A tryptophan on one of the target's strands is the most distinctive residue of this site, offering a broad, flat ring with an NH group that can donate a hydrogen bond. The target is a DUF1064 domain-containing protein from Gammaproteobacteria, possibly a single domain of it, and the binder is a minibinder of 69 residues.

Target sequence: MRTRYGFRSAPAPKFKNVRTEVDGLRFDSKKEAARYVELKRLRAAGEVLWFIRQPTFDLPGGIRYRADFLVVLAAGGVRVEDVKSRGTRTRVYINKVKQVKALYGVEVTEV

Starting binder sequence: QNKIYIPIDNYEFILIKDDGGWYLDVYKYDDDSDDKTEELSIKLEFSSINDLSYLLNVALSFIEDLEKQ

Predicted starting complex, target first:
């Protein structure tokens, strides 16, 4: 079938801006891209059955929360992951995660 | 209703939580518009997020079968 796309990155011209891109997918940060690569490794190892990028949760007031990943674990269960640094853990974010838990019964794991 | 939107390729999985349990709707987007067609609708009675992984595995298997047609 097809070769893995992760080994066939397009050559980049010498631009001054570096983009965080893996497997043709663009990421908001290098940390998020690194988590994507780790999730692929865990899937190959059989610890993750599959994972999805950018699940979006409806919240009251027409507000939405988008996590970075939804991960189905081989041991059972689902994890919703958000790749956060200390500087991005805002009060708005914390309130949204609390609402996700209250409405959906899902805890968001910070990675 | 409480909804989780999960985009997968040209499909959109919508997980809907109401008082009676969880539903899964799967829509496929038309390649040349924002129109979408419902491909699958499943209701499962469960009360735990852990049961959601089973539903999502069923949905993925359904998608794979559709793509073989």

All structures and outcomes here are computed from predicted interfaces, and none is measured.

At the start, the binder's first strand pairs with the target strand carrying Thr56 and Asp58, and its side chains reach the target's Ile52, Phe57 and Tyr104. The binder's helix lies across the target's Trp50. Each round alters the parent sequence, meaning the best design so far, and is compared with it.

## Round 1: L60Y

Q: Leu60, on the binder's helix, rests against the target's Trp50. What happens when L60Y puts an aromatic ring there?

A: The variant ranks better, and L60Y joins the parent sequence. Tyr60 keeps the same partner, Trp50. The likely advantage is shape, since a flat ring can cover more of a tryptophan than a branched leucine can.

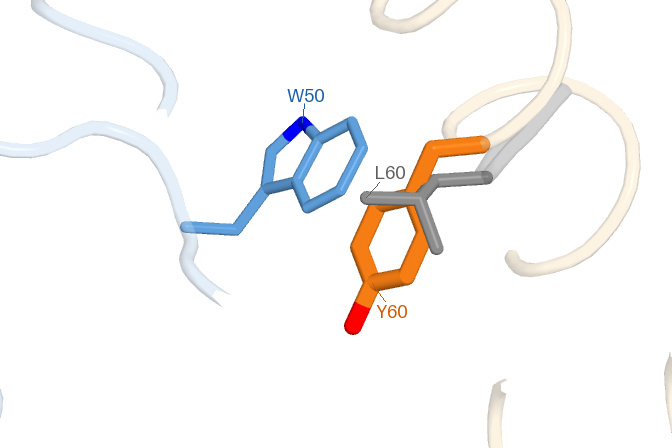
L60Y beside the target's Trp50, with the old side chain in gray, the new one in orange and target residues in blue. In every panel, a dashed line is a polar contact in that particular model; the text follows the consensus of the predictions, so the two can differ.

## Round 2: S53V

Q: The binder's Ser53, also on the helix, touches the target's Gly77 and hydrogen bonds to its backbone. How does the nonpolar valine of S53V compare?

A: It scores below the parent, so serine stays. The variant cannot be placed reliably on the target, leaving its contacts unknown. Valine has no hydroxyl for the hydrogen bond, and its branched side chain may crowd the target's backbone.

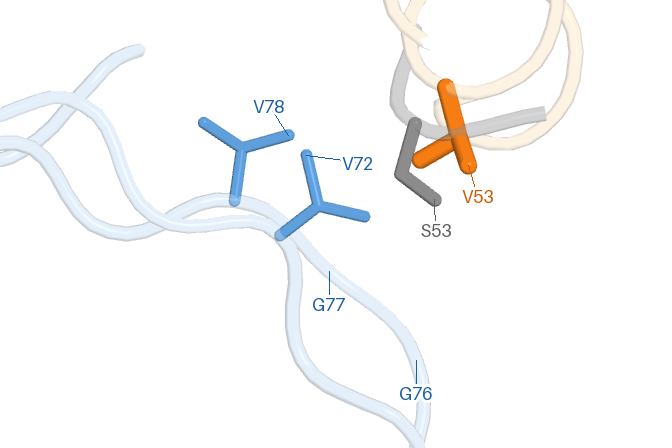
S53V with the target's Val72, Gly76, Gly77 and Val78.

## Round 3: K3W and I4D

Q: On the binder's first strand, Lys3 lies against the target's Asp58, and its backbone hydrogen bonds to Asp58 and Tyr104. Its neighbor Ile4 contacts the target's Phe57 and Tyr104. What do K3W and I4D do together?

A: The pair makes a poorer predicted binder and is dropped. No dependable arrangement of the complex emerges. Aspartate would bring a charge between aromatic rings, while tryptophan removes a positive charge near Asp58. Either could be costly, and this round cannot separate them.

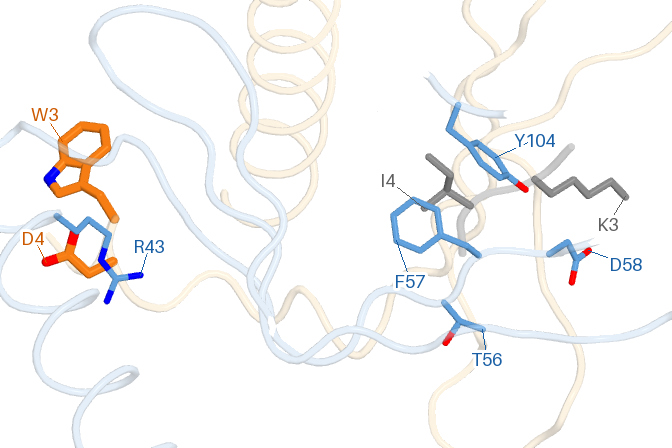
K3W and I4D overlaid on the parent's pose, with the target's Thr56, Phe57, Asp58 and Tyr104.

## Round 4: K3H

Q: The binder's Lys3 makes its hydrogen bonds to the target's Asp58 and Tyr104 through its backbone, which histidine shares. What does K3H do on its own?

A: It ranks worse, and Lys3 remains. The modelled placement is too uncertain to read, but the side chain evidently counts too. A flexible, positive lysine probably suits the acidic Asp58 better than a mostly neutral ring, which would also fit the tryptophan result.

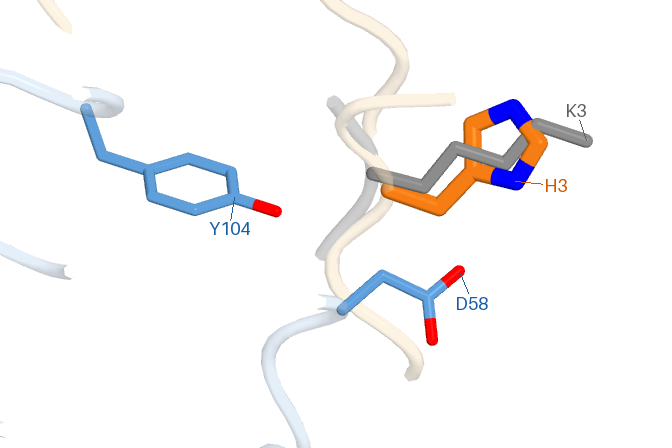
K3H near the target's Asp58 and Tyr104.

## Round 5: Y60A

Q: The binder's Tyr60 lies against the target's Trp50. Alanine is small and favors helices, so where does Y60A leave the design?

A: It ranks far worse, and tyrosine is kept. The prediction no longer settles on a position for the binder. A lone methyl group probably leaves Trp50 uncovered, suggesting that this contact is a major anchor.

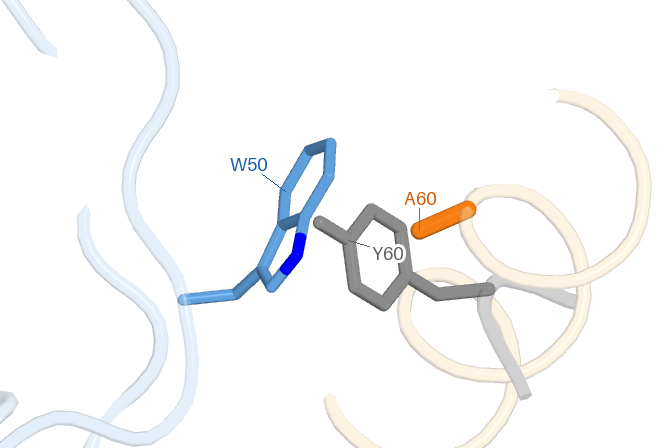
Y60A opposite the target's Trp50.

## Round 6: I6R

Q: Ile6, on the binder's first strand, sits against the target's Ile52 and Leu70. What follows when I6R introduces a long, charged side chain?

A: The change is predicted to destabilize the complex severely, so it is discarded. There is no trustworthy structure to inspect. Ile52 and Leu70 form a greasy patch, where arginine would probably have to shed water without finding a partner for its charge.

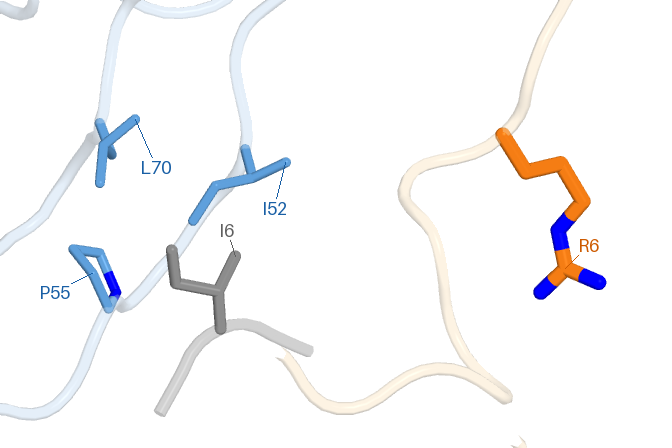
I6R overlaid on the parent's pose, with the target's Ile52, Pro55 and Leu70.

## Round 7: Y5A

Q: The binder's Tyr5 pairs backbone to backbone with the target's Thr56, lies against Thr56, Asp58 and Arg64, and hydrogen bonds to Asp58. How does Y5A, which trims it to a methyl group, fare?

A: The variant scores below the parent and is set aside, with its position on the target left uncertain. Alanine can still pair through its backbone, so the loss probably comes from the missing ring and hydroxyl. Its weaker preference for strands may add to the cost.

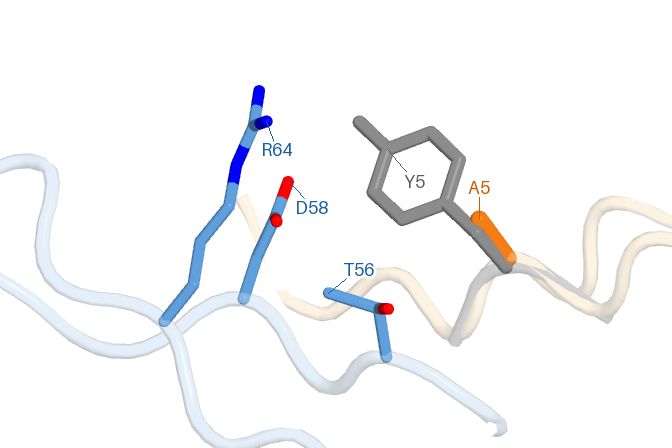
Y5A with the target's Thr56, Asp58 and Arg64.

## Round 8: I49K

Q: Ile49, in the loop leading into the binder's helix, contacts the target's Val106. What is the effect of I49K?

A: Lysine gives a poorer predicted binder, so Ile49 stays. The new contacts cannot be read with confidence. A charged tip is plausibly a poor match for valine, although isoleucine might also help the binder's own loop keep its shape.

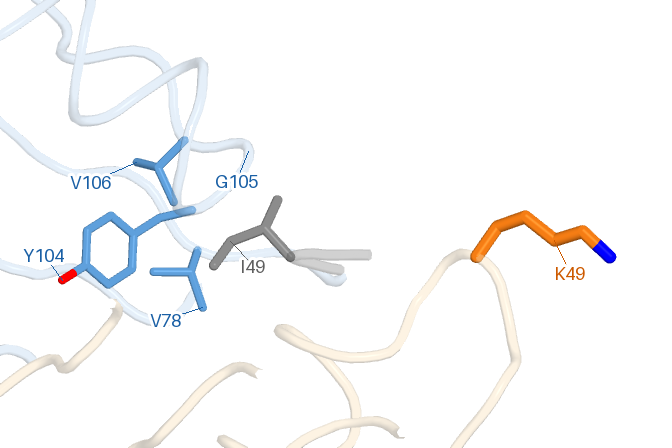
I49K overlaid on the parent's pose, with the target's Val78, Tyr104, Gly105 and Val106.

## Round 9: Y5D

Q: The binder's Tyr5 spans the target's Thr56, the negative Asp58 and the positive Arg64. How does an acidic residue do among them, as in Y5D?

A: It ranks worse and is not kept. The complex takes no reliable form. Aspartate might attract Arg64, but it is short and could repel Asp58. Both alanine and aspartate give up the ring and hydroxyl, the simplest explanation for the two results.

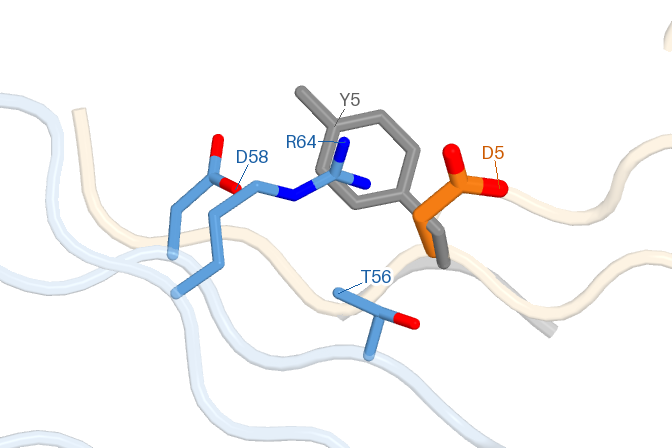
Y5D among the target's Thr56, Asp58 and Arg64.

## Round 10: N2Y and N50H

Q: In the binder's loops, Asn2 rests on the target's Tyr104 and Asn50 just grazes Gly77. What comes of placing rings at both with N2Y and N50H?

A: The double variant scores below the parent, and both asparagines stay. How it would sit on the target is unclear. The larger side chains may crowd the interface or disturb the loops, but neither change can be blamed individually.

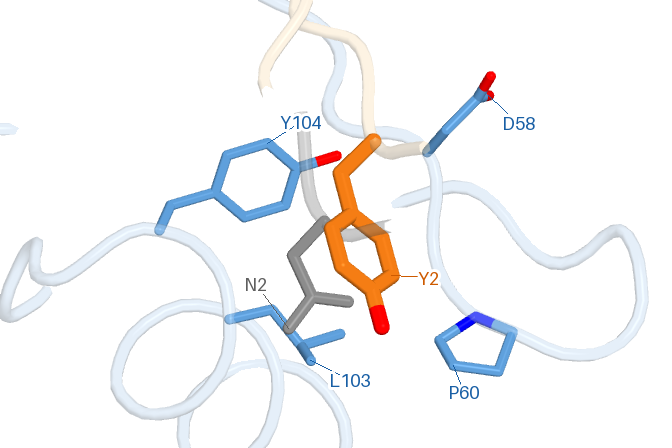
N2Y with the target's Asp58, Pro60, Leu103 and Tyr104.

## Round 11: I6L

Q: The binder's Ile6 contacts the target's Ile52 and Leu70. What happens when I6L keeps the size and greasiness but moves the branch point?

A: The change is predicted to stabilize the complex and enters the parent sequence. Leu6 keeps Ile52 and trades Leu70 for Pro55. Elsewhere, the binder's Pro7 meets the target's Gln54, and Asn50 settles against Gly77 as Ser53 eases away from it. Taken with the arginine result, this suggests a patch that needs a nonpolar side chain and is sensitive to its shape.

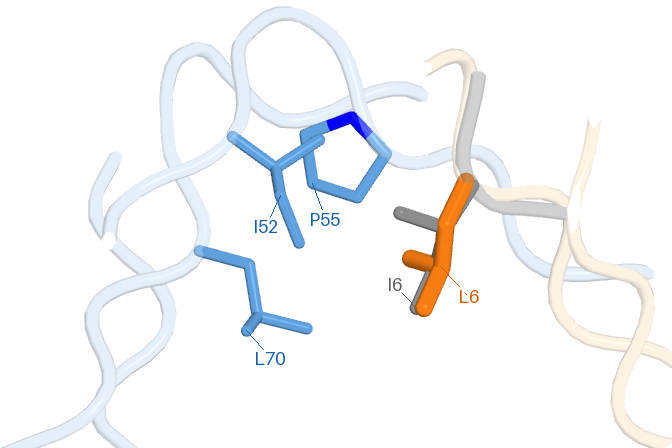
I6L with the target's Ile52, Pro55 and Leu70.

## Round 12: D31N

Q: Asp31, in a binder loop, has no lasting contact with the target. What does removing its charge with D31N do?

A: The variant ranks about level with the parent, which is retained. Asn31 also stays clear of the target, and the binder's Pro7 loses touch with Gln54. Neither the charge nor that contact appears to matter much.

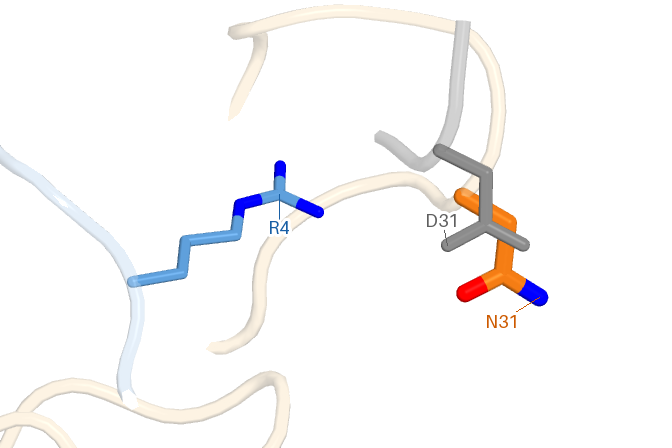
D31N with the target's Arg4.

## Round 13: K17E

Q: Lys17, on the binder's second strand, only brushes the target's Leu103. How does the charge reversal K17E turn out?

A: Predicted binding is essentially unchanged, and Lys17 stays. Glu17 makes no consistent target contact. The binder shifts, so that its Asn2 hydrogen bonds to the backbone of the target's Leu103 and its Trp22 meets Tyr104. New contacts do not always add up to a better design.

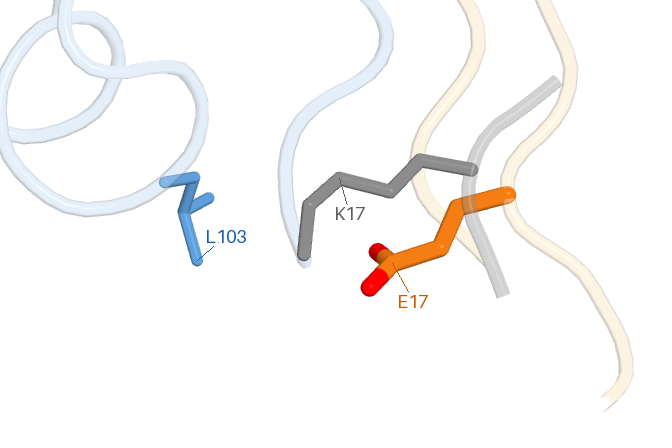
K17E near the target's Leu103.

## Round 14: D34E

Q: Asp34 is another binder loop residue without a regular partner on the target. What results when D34E lengthens it while keeping its charge?

A: This variant scores above the parent, and D34E is carried forward. Glu34 has no regular partner either, and the binder's Asn50 loses its close contact with the target's Gly77. The contacts do not explain the gain.

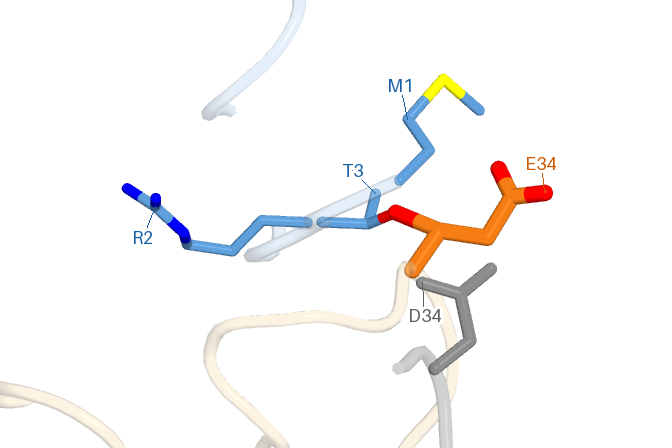
D34E with the target's Met1, Arg2 and Thr3.

## Round 15: L56M

Q: Leu56, on the binder's helix, presses against the target's Trp50. How does the longer, unbranched methionine of L56M compare?

A: It is a poorer predicted binder, so leucine remains. Met56 only skims the target's Trp50, Ile52 and Val72. Leucine's compact branch probably fills this space more snugly, and a firm contact seems worth more than glancing ones.

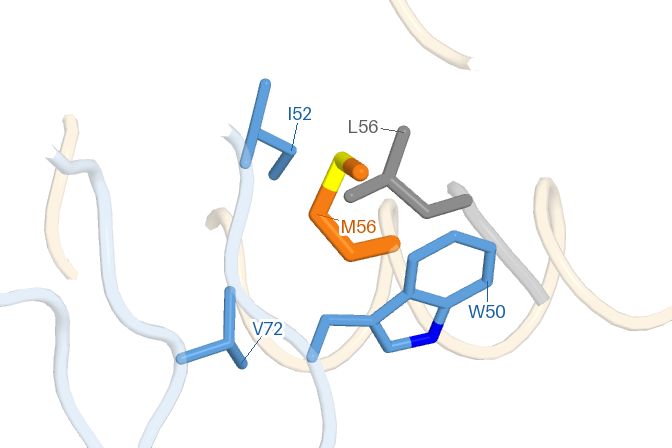
L56M with the target's Trp50, Ile52 and Val72.

## Round 16: D31Y and N50H

Q: The binder's Asp31 stays off the target, while Asn50 lightly touches the target's Gly77 and Val78. What do D31Y and N50H do in combination?

A: Together they rank worse, and neither is kept. Tyr31 finds no stable partner, and His50 only grazes the target's Gly77 and Gly105. N50H has appeared in two losing pairs, which makes it suspect, but neither pair isolates its effect.

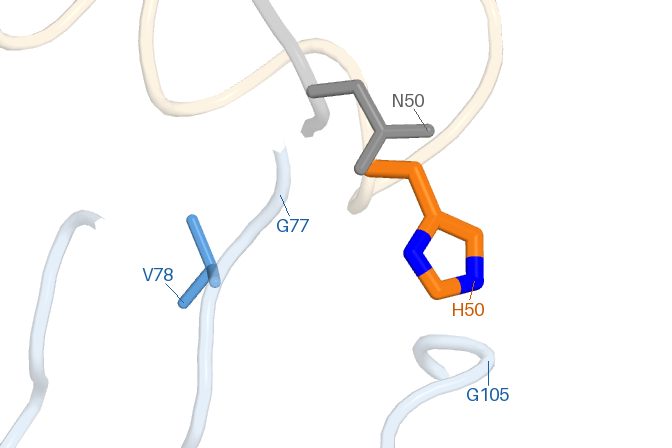
N50H with the target's Gly77, Val78 and Gly105.

## Round 17: Y60R

Q: The binder's Tyr60 covers the target's Trp50, and arginine can also lie flat against aromatic rings. Where does Y60R rank?

A: It scores below the parent, leaving Tyr60 in place. Arg60 does contact Trp50 and adds a hydrogen bond to the backbone of the target's Leu49, but the binder shifts and its Pro7 leaves Gln54. Across leucine, alanine, arginine and tyrosine, the likely lesson is that bulk helps here and a neutral aromatic face serves best.

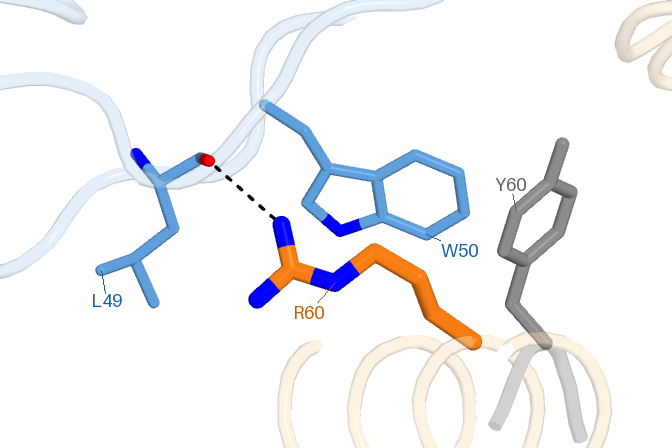
Y60R with the target's Leu49 and Trp50.

## Round 18: F13I and V58K

Q: Neither Phe13, on the binder's second strand, nor Val58, on its helix, keeps contact with the target. What happens with F13I and V58K together?

A: The pair makes a better predicted binder, and both changes join the parent sequence. Neither new residue holds a target contact, but the binder shifts. Its Leu6, Ser53 and Leu56 now lie against the target's Leu70, Gly77 and Val78 respectively, while its Pro7 leaves Gln54 and its Ile8 leaves Trp50. The changes may act through the binder's own fold, and the credit cannot be divided between them.

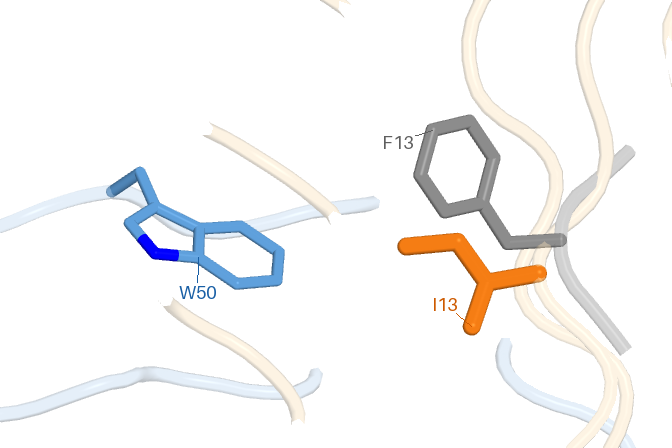
F13I, shown with the target's Trp50.

## The resulting design

The best design overall carries I6L, F13I, D34E, V58K and L60Y. It ranks far better than the start, and its interface is predicted with confidence.

Final binder sequence: QNKIYLPIDNYEIILIKDDGGWYLDVYKYDDDSEDKTEELSIKLEFSSINDLSYLLNKAYSFIEDLEKQ

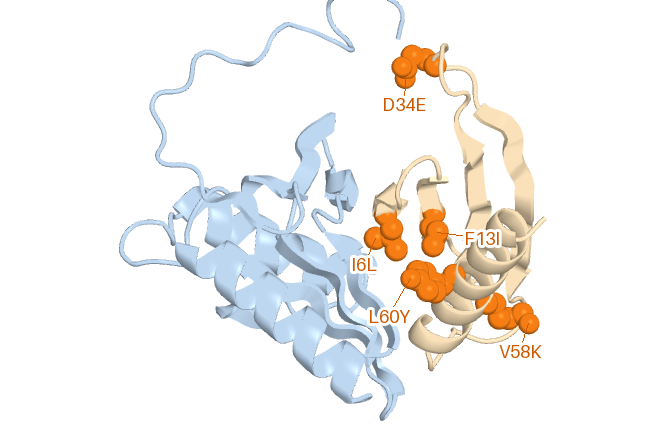
The whole final complex, with the target in pale blue, the binder in pale orange and side chains that differ from the start as orange spheres.

## What this target wants

The predictions favor a binder strand that pairs with the target's Thr56 and Asp58. Along it, they prefer lysine at binder position 3, near Asp58, and tyrosine at position 5, reaching Thr56, Asp58 and Arg64. Leucine at position 6 suits the nonpolar patch of Ile52, Pro55 and Leu70. The binder's Ile4 lies against the target's Phe57 and Tyr104, though it is never changed alone.

On the binder's helix, the predictions favor covering the target's Trp50 with tyrosine at position 60 and leucine at 56, alongside a hydrogen bond from the untested Asn57. A small serine at position 53 suits the backbone of the target's Gly77.

They disfavor positive charge at binder positions 6 and 49, histidine at 3, loss of the ring at 5 or 60, valine at 53 and methionine at 56. Changes away from the interface can also improve predicted binding, but they give no clear rule for choosing a side chain.